Shaping a minibinder against a Phenylobacterium response regulator domain

The target is a response regulatory domain-containing protein from Phenylobacterium, or possibly a single domain of it. The binding site spans two helices and a nearby strand and loop, mixing hydrophobic side chains with charged ones, most of them acidic.

Target sequence: MRIMVVEDDALIALDIVGLLEDMGHEVIAEAADAPMALNFAERLTPDLALVDVRLAHDSDGGTLARKLYDRFGVRSLFLSGSITEDFRRTMVEINPIGFIDKPLTRRSLSTALASIE

Starting minibinder, 92 residues: MAEMFRRGARKVGKVNNERAKEVLIEFIAEFMKEKREEMRKIALSESEEDKRISRRYLRARMELRKAYKRAMRSKKPKAVILEFLRRQAREN

Structure prediction before any mutation:
Amino acid sequence: MRIMVVEDDALIALDIVGLLEDMGHEVIAEAADAPMALNFAERLTPDLALVDVRLAHDSDGGTLARKLYDRFGVRSLFLSGSITEDFRRTMVEINPIGFIDKPLTRRSLSTALASIE
Amino acid sequence: MAEMFRRGARKVGKVNNERAKEVLIEFIAEFMKEKREEMRKIALSESEEDKRISRRYLRARMELRKAYKRAMRSKKPKAVILEFLRRQAREN
């Protein structure tokens, strides 16, 4: 799959991208904030976005994911240190791929991505 | 990209093992930022030179991830990090 990764922590991003490529996916874009992610999605048309719920610079992963879905039909797989039930309920409307607690593992990532393959 | 690795090697050479790990983490942040900016500029290019640049960044990222893992489990991380950074500077 052609995947965009949205994560502002460089070590987390490095690990996520490595895991995705090890699994045979193509990481076509890496964004650290919402404006960059939206620009990439418009230009590159990823199959999905892997989105950290907490982004720096007043960016909100949920708001980003809603825009990605509404504008480009791009579904999101969410990463978070703590996902609330309210967040899960709110995001149902944009057909999320799933929700993964940090820290990310190969198993949790494989399980989440298997649901759409 | 070679100059970035040379700068990193000089920084690591000036510090002890514990600080060397921290300098590597800072280098990763700088590398990932530069990679993101370069990939953004050439995202839709079909130029063979741009494709070559893209492959070099992807290869360097793979090696960086491996070196990070080796350094974090090493009893002598400074030596591991210096060897990696100097090798990358020669190869890129």
């Amino acid at each position: 799959m052609r995947i965009m990764v949205v994560e502002d922590d460089a070590l987390i991003a490095l690990d996520i991208v490595g895991l995705l490529e090890d699994m045979g996916h193509e990481v076509i874009a890496e964004a650290a904030d919402a404006p960059m992610a939206l620009n990439f999605a418009e230009r590159l048309t990823p199959d999905l976005a892997l989105v950290d719920v907490r982004l720096a610079h007043d960016s909100d992963g949920g708001t980003l994911a809603r825009k990605l879905y509404d504008r480009f039909g791009v579904r999101s797989l969410f990463l978070s240190g703590s996902i609330t039930e309210d967040f899960r309920r709110t995001m149902v409307e944009i057909n999320p791929i799933g929700f993964i607690d940090k820290p990310l593992t190969r198993r949790s990532l494989s399980t989440a991505l298997a649901s759409i393959e | 990209m070679a100059e970035m690795f040379r700068r990193g090697a000089r920084k690591v050479g000036k510090v002890n093992n514990e600080r060397a790990k921290e300098v590597l983490i800072e280098f990763i942040a700088e590398f990932m930022k530069e990679k993101r900016e370069e990939m953004r500029k050439i995202a839709l290019s079909e130029s063979e030179e741009d494709k070559r640049i893209s492959r070099r960044y992807l290869r360097a990222r793979m090696e960086l991830r491996k070196a990070y893992k080796r350094a974090m489990r090493s009893k002598k991380p400074k030596a591991v990090i210096l060897e990696f950074l100097r090798r990358q500077a020669r190869e890129n």

The binder faces this site mainly with its second and third helices. Each round makes one replacement in the template, meaning the best design so far, and is judged against it. All structures and outcomes are model predictions, so experiments might tell a different story.

Problem: Binder Ile28, in helix 2, rests against target Ala10, Leu11 and Leu14. What does I28L do?

Solution: Predicted binding is sharply reduced. The variant cannot be placed reliably on the target, so its new contacts are unknown. Leucine matches isoleucine in size but branches differently, which suggests that this hydrophobic patch is sensitive to shape.

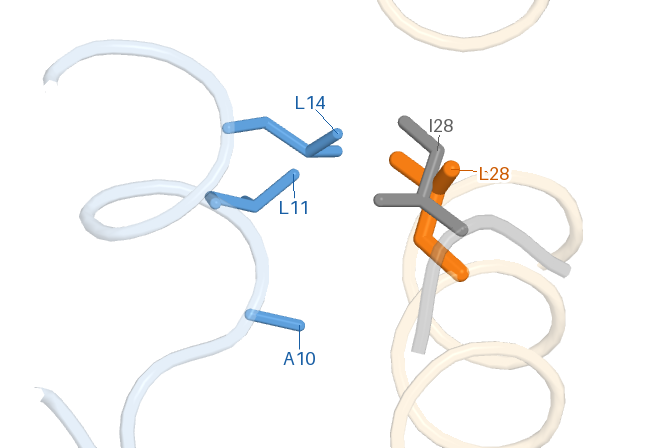
I28L beside target Ala10, Leu11 and Leu14, with the old side chain gray, the new one orange and target residues blue. In every panel, a dashed line is a polar contact in that particular model; the description keeps to bonds found in a majority of the models.

Problem: How does R36K, a swap of one positive residue for another in helix 2, fare?

Solution: It reduces predicted binding. Binder Arg36 hydrogen-bonds to the backbone of target Glu7 and lies against target Glu30. The lysine variant has no dependable modelled arrangement, but positive charge alone appears insufficient here.

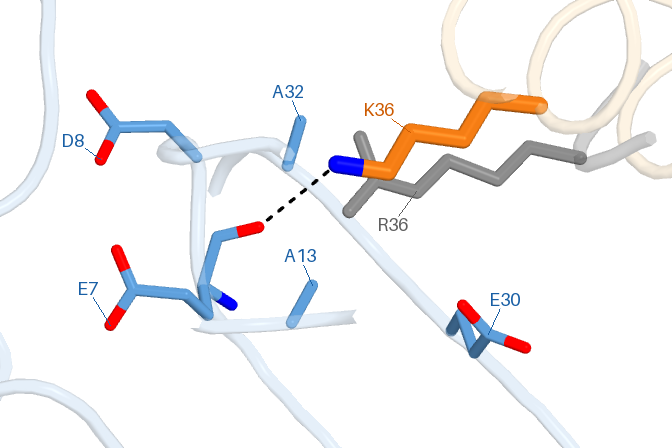
R36K near target Glu7, Glu30 and Ala32.

Problem: What happens when R65D reverses a charge in helix 3?

Solution: Predicted binding is greatly reduced. Binder Arg65 forms salt bridges with target Asp15 and Asp22 and lies across Leu14 and Gly18. The variant's placement is uncertain, though an aspartate would probably be repelled by both acids.

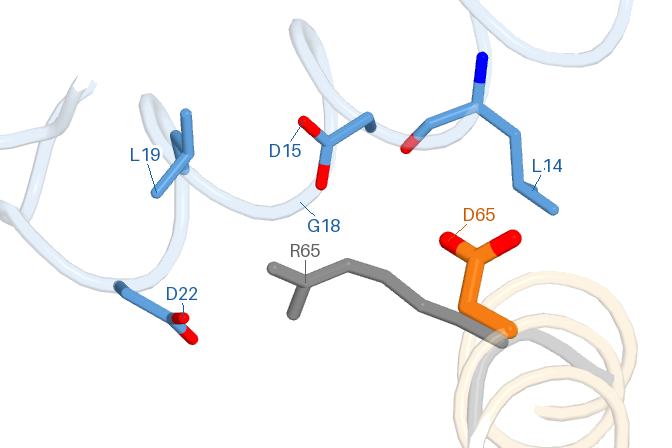
R65D, overlaid on the template's pose, with target Leu14, Asp15 and Asp22.

Problem: What does I28Y do by bringing an aromatic ring to helix 2?

Solution: The result is reduced predicted binding. No trustworthy pose emerges, but tyrosine may be too bulky or polar for the spot isoleucine occupies against target Ala10, Leu11 and Leu14. The starting design remains the template.

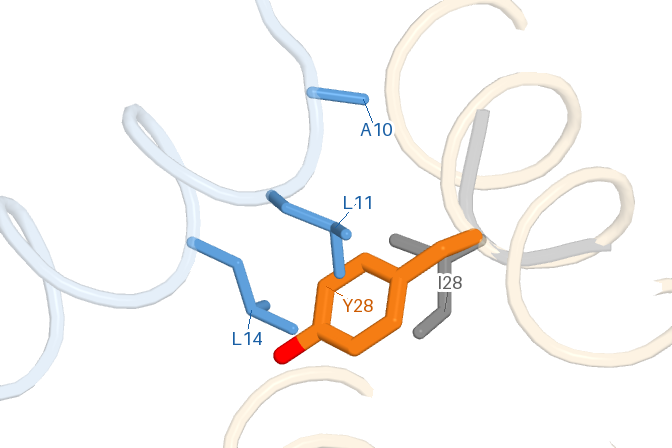
I28Y, overlaid on the template's pose, with target Ala10, Leu11 and Leu14.

Problem: What is the effect of M62R in helix 3?

Solution: Predicted binding is improved. Binder Met62 has no lasting contact with the target, whereas arginine forms a salt bridge with target Glu21. That charge pair seems to outweigh the lost contact between binder Ile25 and target Leu11. M62R joins the template.

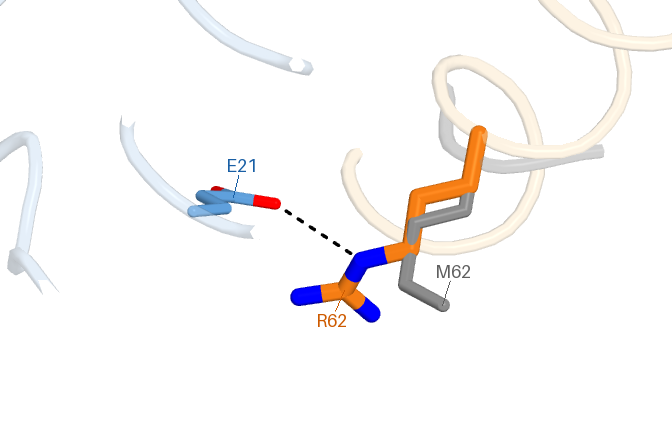
M62R with target Glu21.

Problem: How does the design respond to R40L, late in helix 2?

Solution: This replacement improves predicted binding and is carried forward. Binder Arg40 leans on target Phe40, while leucine touches Asn39, Phe40 and Arg43, with a backbone hydrogen bond to the last. Binder Arg36 also gains contact with target Met36. A hydrophobic side chain plausibly suits the aromatic ring and the carbon stem of the target's arginine.

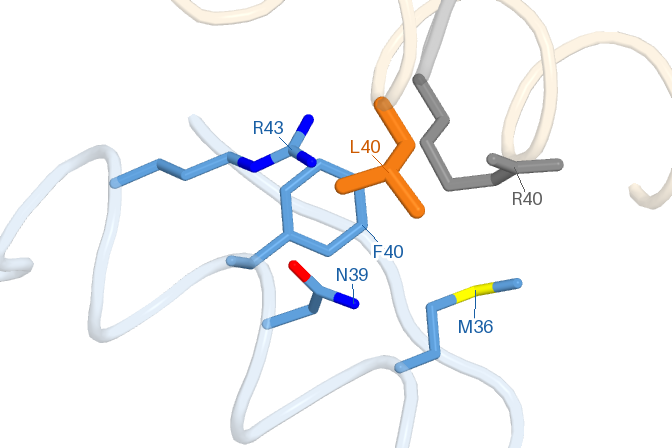
R40L with target Asn39, Phe40 and Arg43.

Problem: What follows from R61P in helix 3?

Solution: Predicted binding is reduced. Binder Arg61 touches target Leu14 and Val17 and pairs with Glu21 and Glu30. Proline keeps only Val17 and may distort the helix. Binder Arg62 loses its salt bridge too, and new contacts elsewhere, including binder Met39 against target Ile28 and Ala29, apparently cannot compensate.

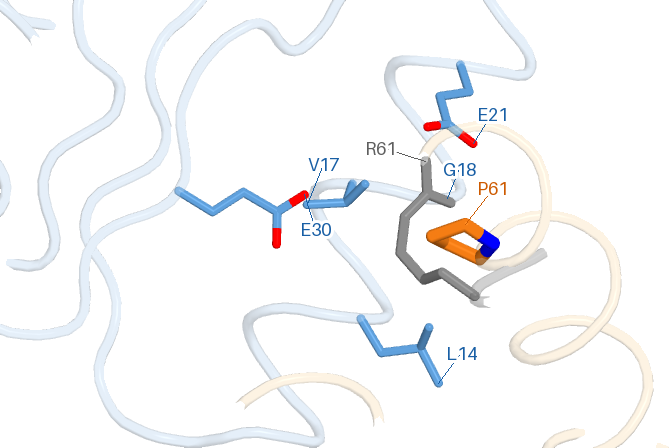
R61P with target Leu14, Val17, Glu21 and Glu30.

Problem: Does R36F change how the binder fares?

Solution: Yes, predicted binding is strongly reduced. In this template, binder Arg36 runs along target Glu30, Ala31, Ala32 and Met36. Phenylalanine instead meets target Met36 and Phe40, and the salt bridge from binder Lys35 to target Glu30 disappears. Losing both links to Glu30 may contribute.

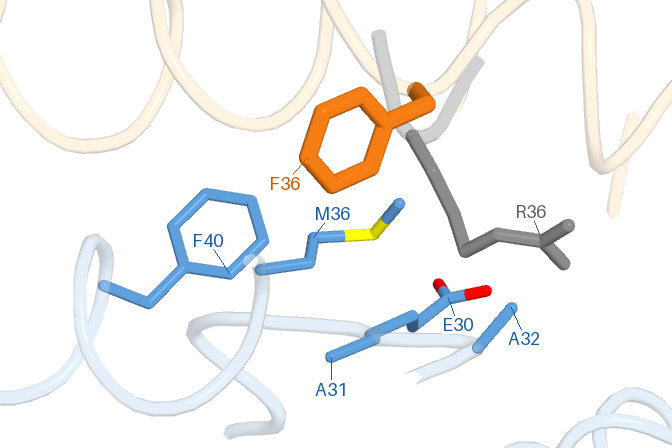
R36F with target Glu30, Met36 and Phe40.

Problem: What about the smaller replacement R36V?

Solution: Valine reduces predicted binding. It trades the arginine's contacts for target Phe40 alone, while binder Lys35 and Arg62 lose their salt bridges to target Glu30 and Glu21, respectively. The disturbance seems to reach both binder helices.

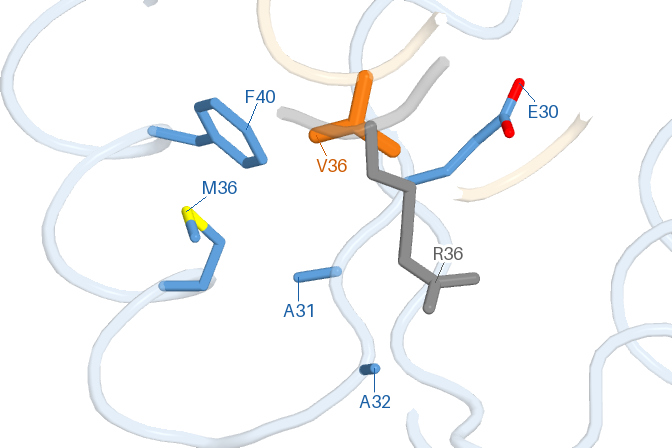
R36V with target Glu30, Ala32 and Phe40.

Problem: What comes of M32I, an exchange of hydrophobic residues in helix 2?

Solution: A large reduction in predicted binding follows. Binder Met32 spans target Ala10, Ala13 and Leu14, but isoleucine reaches only Ala10. The bridge from binder Lys35 to target Glu30 also goes. Methionine's length and flexibility probably let it cover this patch.

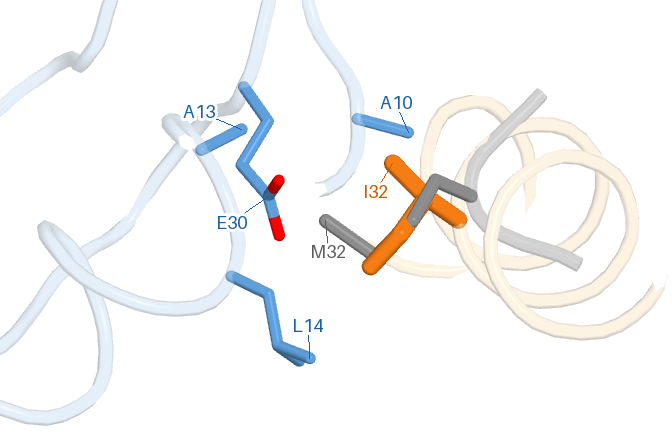
M32I with target Ala10, Ala13 and Leu14.

Problem: How does R36Y, with its hydroxyl-bearing ring, compare with the template?

Solution: Predicted binding is much reduced. Tyrosine keeps the arginine's contacts with target Glu30, Ala32 and Met36, dropping Ala31. The cost may lie elsewhere, since binder Lys35 and Arg62 lose their salt bridges and binder Leu40 leaves target Asn39.

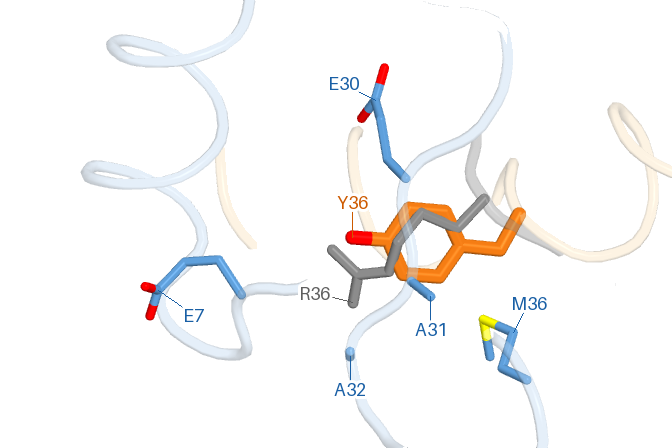
R36Y with target Glu30, Ala31, Ala32 and Met36.

Problem: What does R65H do in helix 3?

Solution: Predicted binding is essentially unchanged, and the template keeps Arg65. Histidine gives up the salt bridges to target Asp15 and Asp22 and the contact with Gly18, but still touches Leu14 and hydrogen-bonds to Asp15. Set beside R65D, this suggests that a hydrogen-bond donor can serve here where an acid cannot.

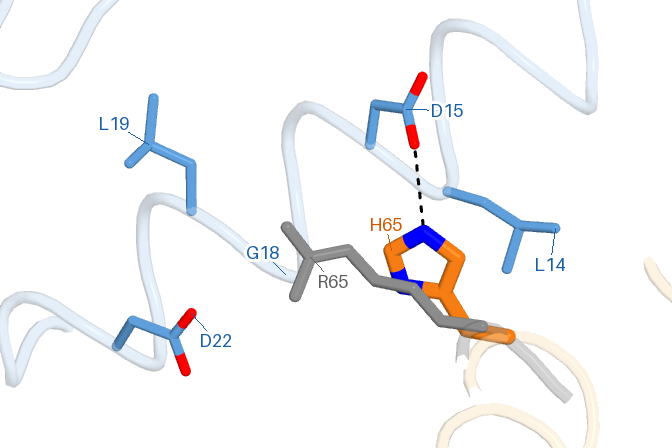
R65H with target Leu14, Asp15 and Asp22.

Problem: What happens when R36N introduces a short, neutral amide?

Solution: Predicted binding is improved, so R36N enters the template. Asparagine stays against target Glu30 and Met36 while releasing Ala31 and Ala32, and binder Ala43 gains contact with target Arg43. The binder's salt bridges survive. A compact polar residue may simply let its neighbours settle better.

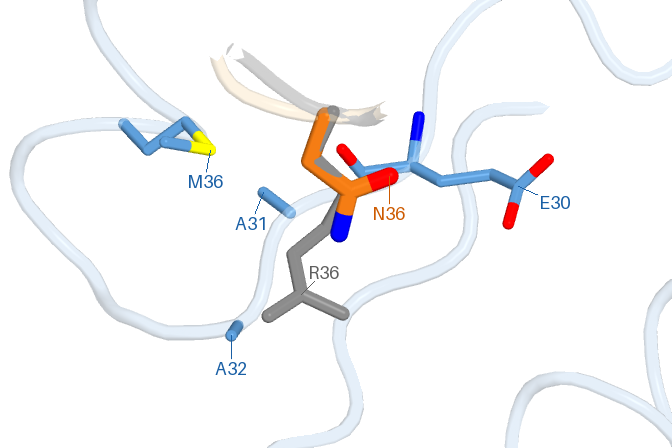
R36N with target Glu30, Ala31, Ala32 and Met36.

Problem: How does L40D, which adds a negative charge, turn out?

Solution: It leaves predicted binding reduced. Aspartate keeps target Phe40 and forms a salt bridge with Arg43, but loses the leucine's contact with Asn39. Binder Arg61 also loses its bridge to target Glu30. The new charge pair apparently does not repay those losses.

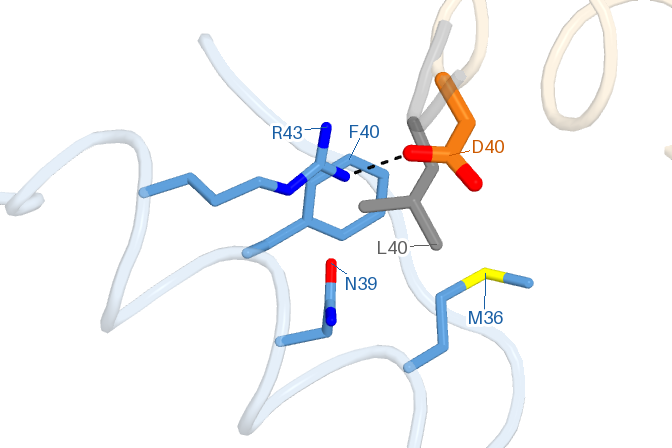
L40D with target Asn39, Phe40 and Arg43.

Problem: What is the effect of lengthening a helix 2 side chain with N36M?

Solution: Predicted binding is steeply reduced. Methionine adds target Ala31 and Ala32 to the asparagine's contacts with target Glu30 and Met36, while binder Leu40 parts from target Arg43. These changes do not readily explain so large a drop.

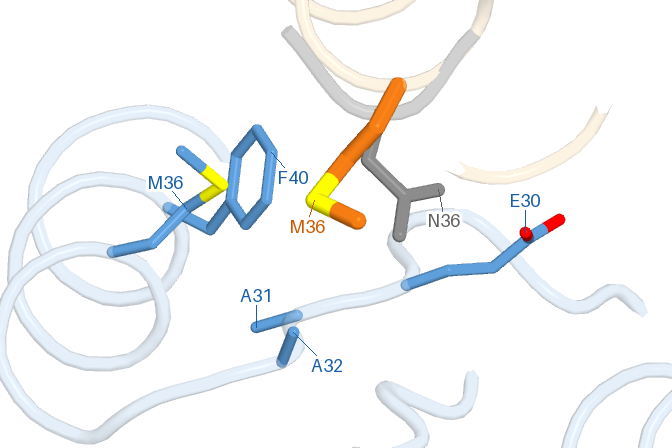
N36M with target Glu30, Ala31, Ala32 and Met36.

Problem: What does K35N do one position earlier?

Solution: This replacement greatly reduces predicted binding. Binder Lys35 forms a salt bridge with target Glu30, whereas the shorter, neutral asparagine finds no stable partner. Binder Met32 now touches Glu30, but the missing charge pair is the likely cause.

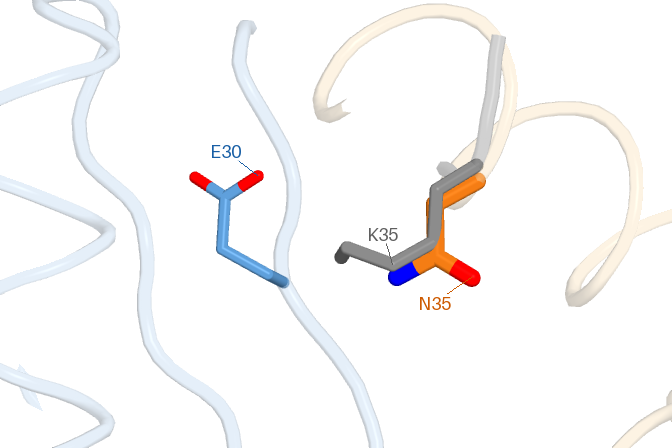
K35N with target Glu30.

Problem: Does A29V, in helix 2, make a difference?

Solution: Predicted binding is about the same. Binder Ala29 only grazes target Ala10, and valine sits more fully against it, with no evident benefit. Alanine stays in the template.

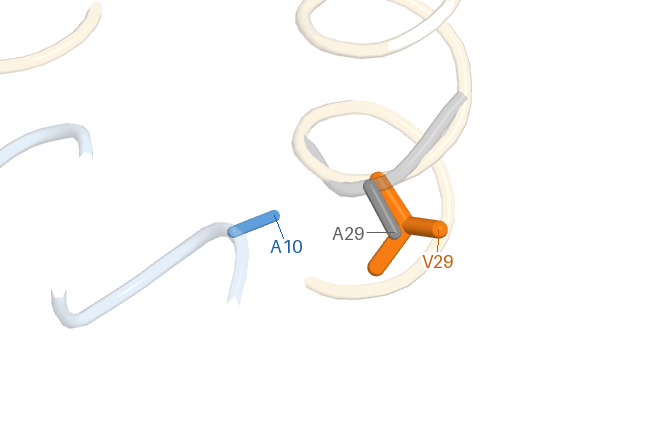
A29V with target Ala10.

Problem: What results when E37N removes a negative charge from helix 2?

Solution: Predicted binding is effectively unchanged, and the replacement is not kept. Both side chains merely brush target Met36, which suggests a position at the margin of the interface.

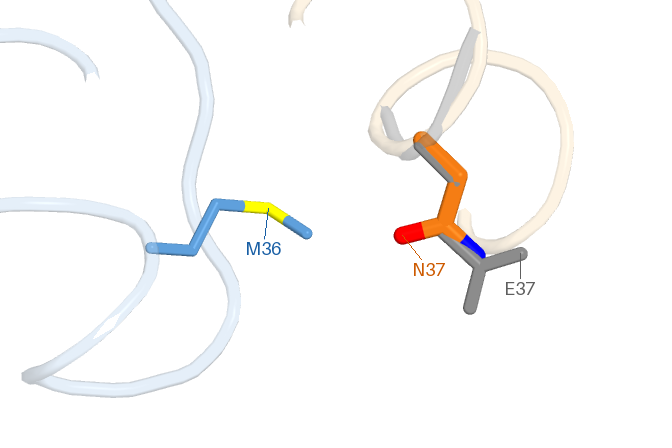
E37N with target Met36.

Problem: How does the neutral, polar replacement L40Q fare?

Solution: Glutamine reduces predicted binding. It retains target Phe40 but loses the leucine's contacts with Asn39 and Arg43, and binder Asn36 separates from target Glu30 and Met36. Together with the arginine and aspartate variants, this points to a hydrophobic preference at binder position 40.

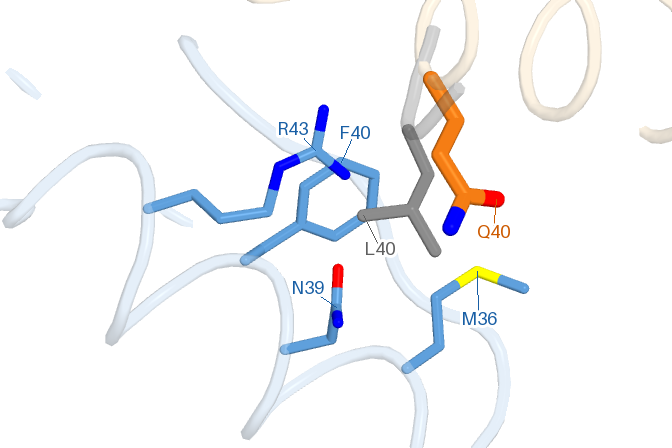
L40Q with target Asn39, Phe40 and Arg43.

The best design of the series carries M62R, R40L and R36N. Its predicted binding is greatly improved over the start, and its interface is modelled with confidence.

Final sequence: MAEMFRRGARKVGKVNNERAKEVLIEFIAEFMKEKNEEMLKIALSESEEDKRISRRYLRARRELRKAYKRAMRSKKPKAVILEFLRRQAREN

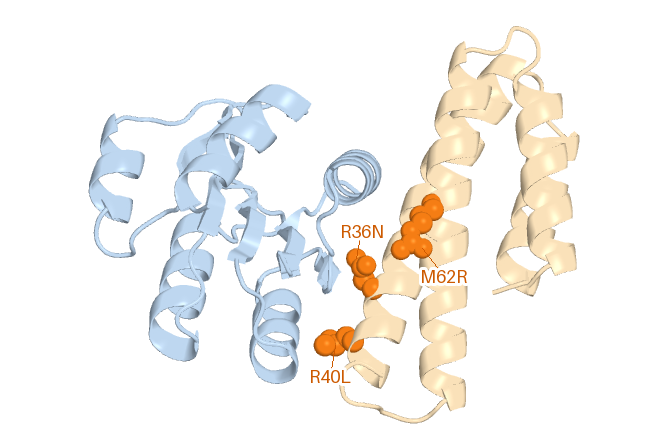
The final complex, with the target pale blue, the binder pale orange and side chains that differ from the start as orange spheres.

Against this target, the predictions favor closely fitted hydrophobic side chains alongside positive charges. Binder Ile28 and Met32 cover the patch formed by target Ala10, Leu11, Ala13 and Leu14, joined by binder Tyr68, which is not varied here. Binder Leu40 serves a second patch around target Phe40 better than the charged or polar alternatives tried.

The target's acids call for basic partners: binder Lys35 for Glu30, Arg61 for Glu21 and Glu30, Arg62 for Glu21, and Arg65 for Asp15 and Asp22, although histidine does about as well at that last position. At binder position 36, small, polar asparagine ranks highest, followed by arginine.

The predictions argue against reshaping binder positions 28 and 32, even conservatively, and against losing the lysine at 35. They also disfavor lysine, aromatic or other hydrophobic residues at 36, proline at 61, and aspartate at 40 or 65.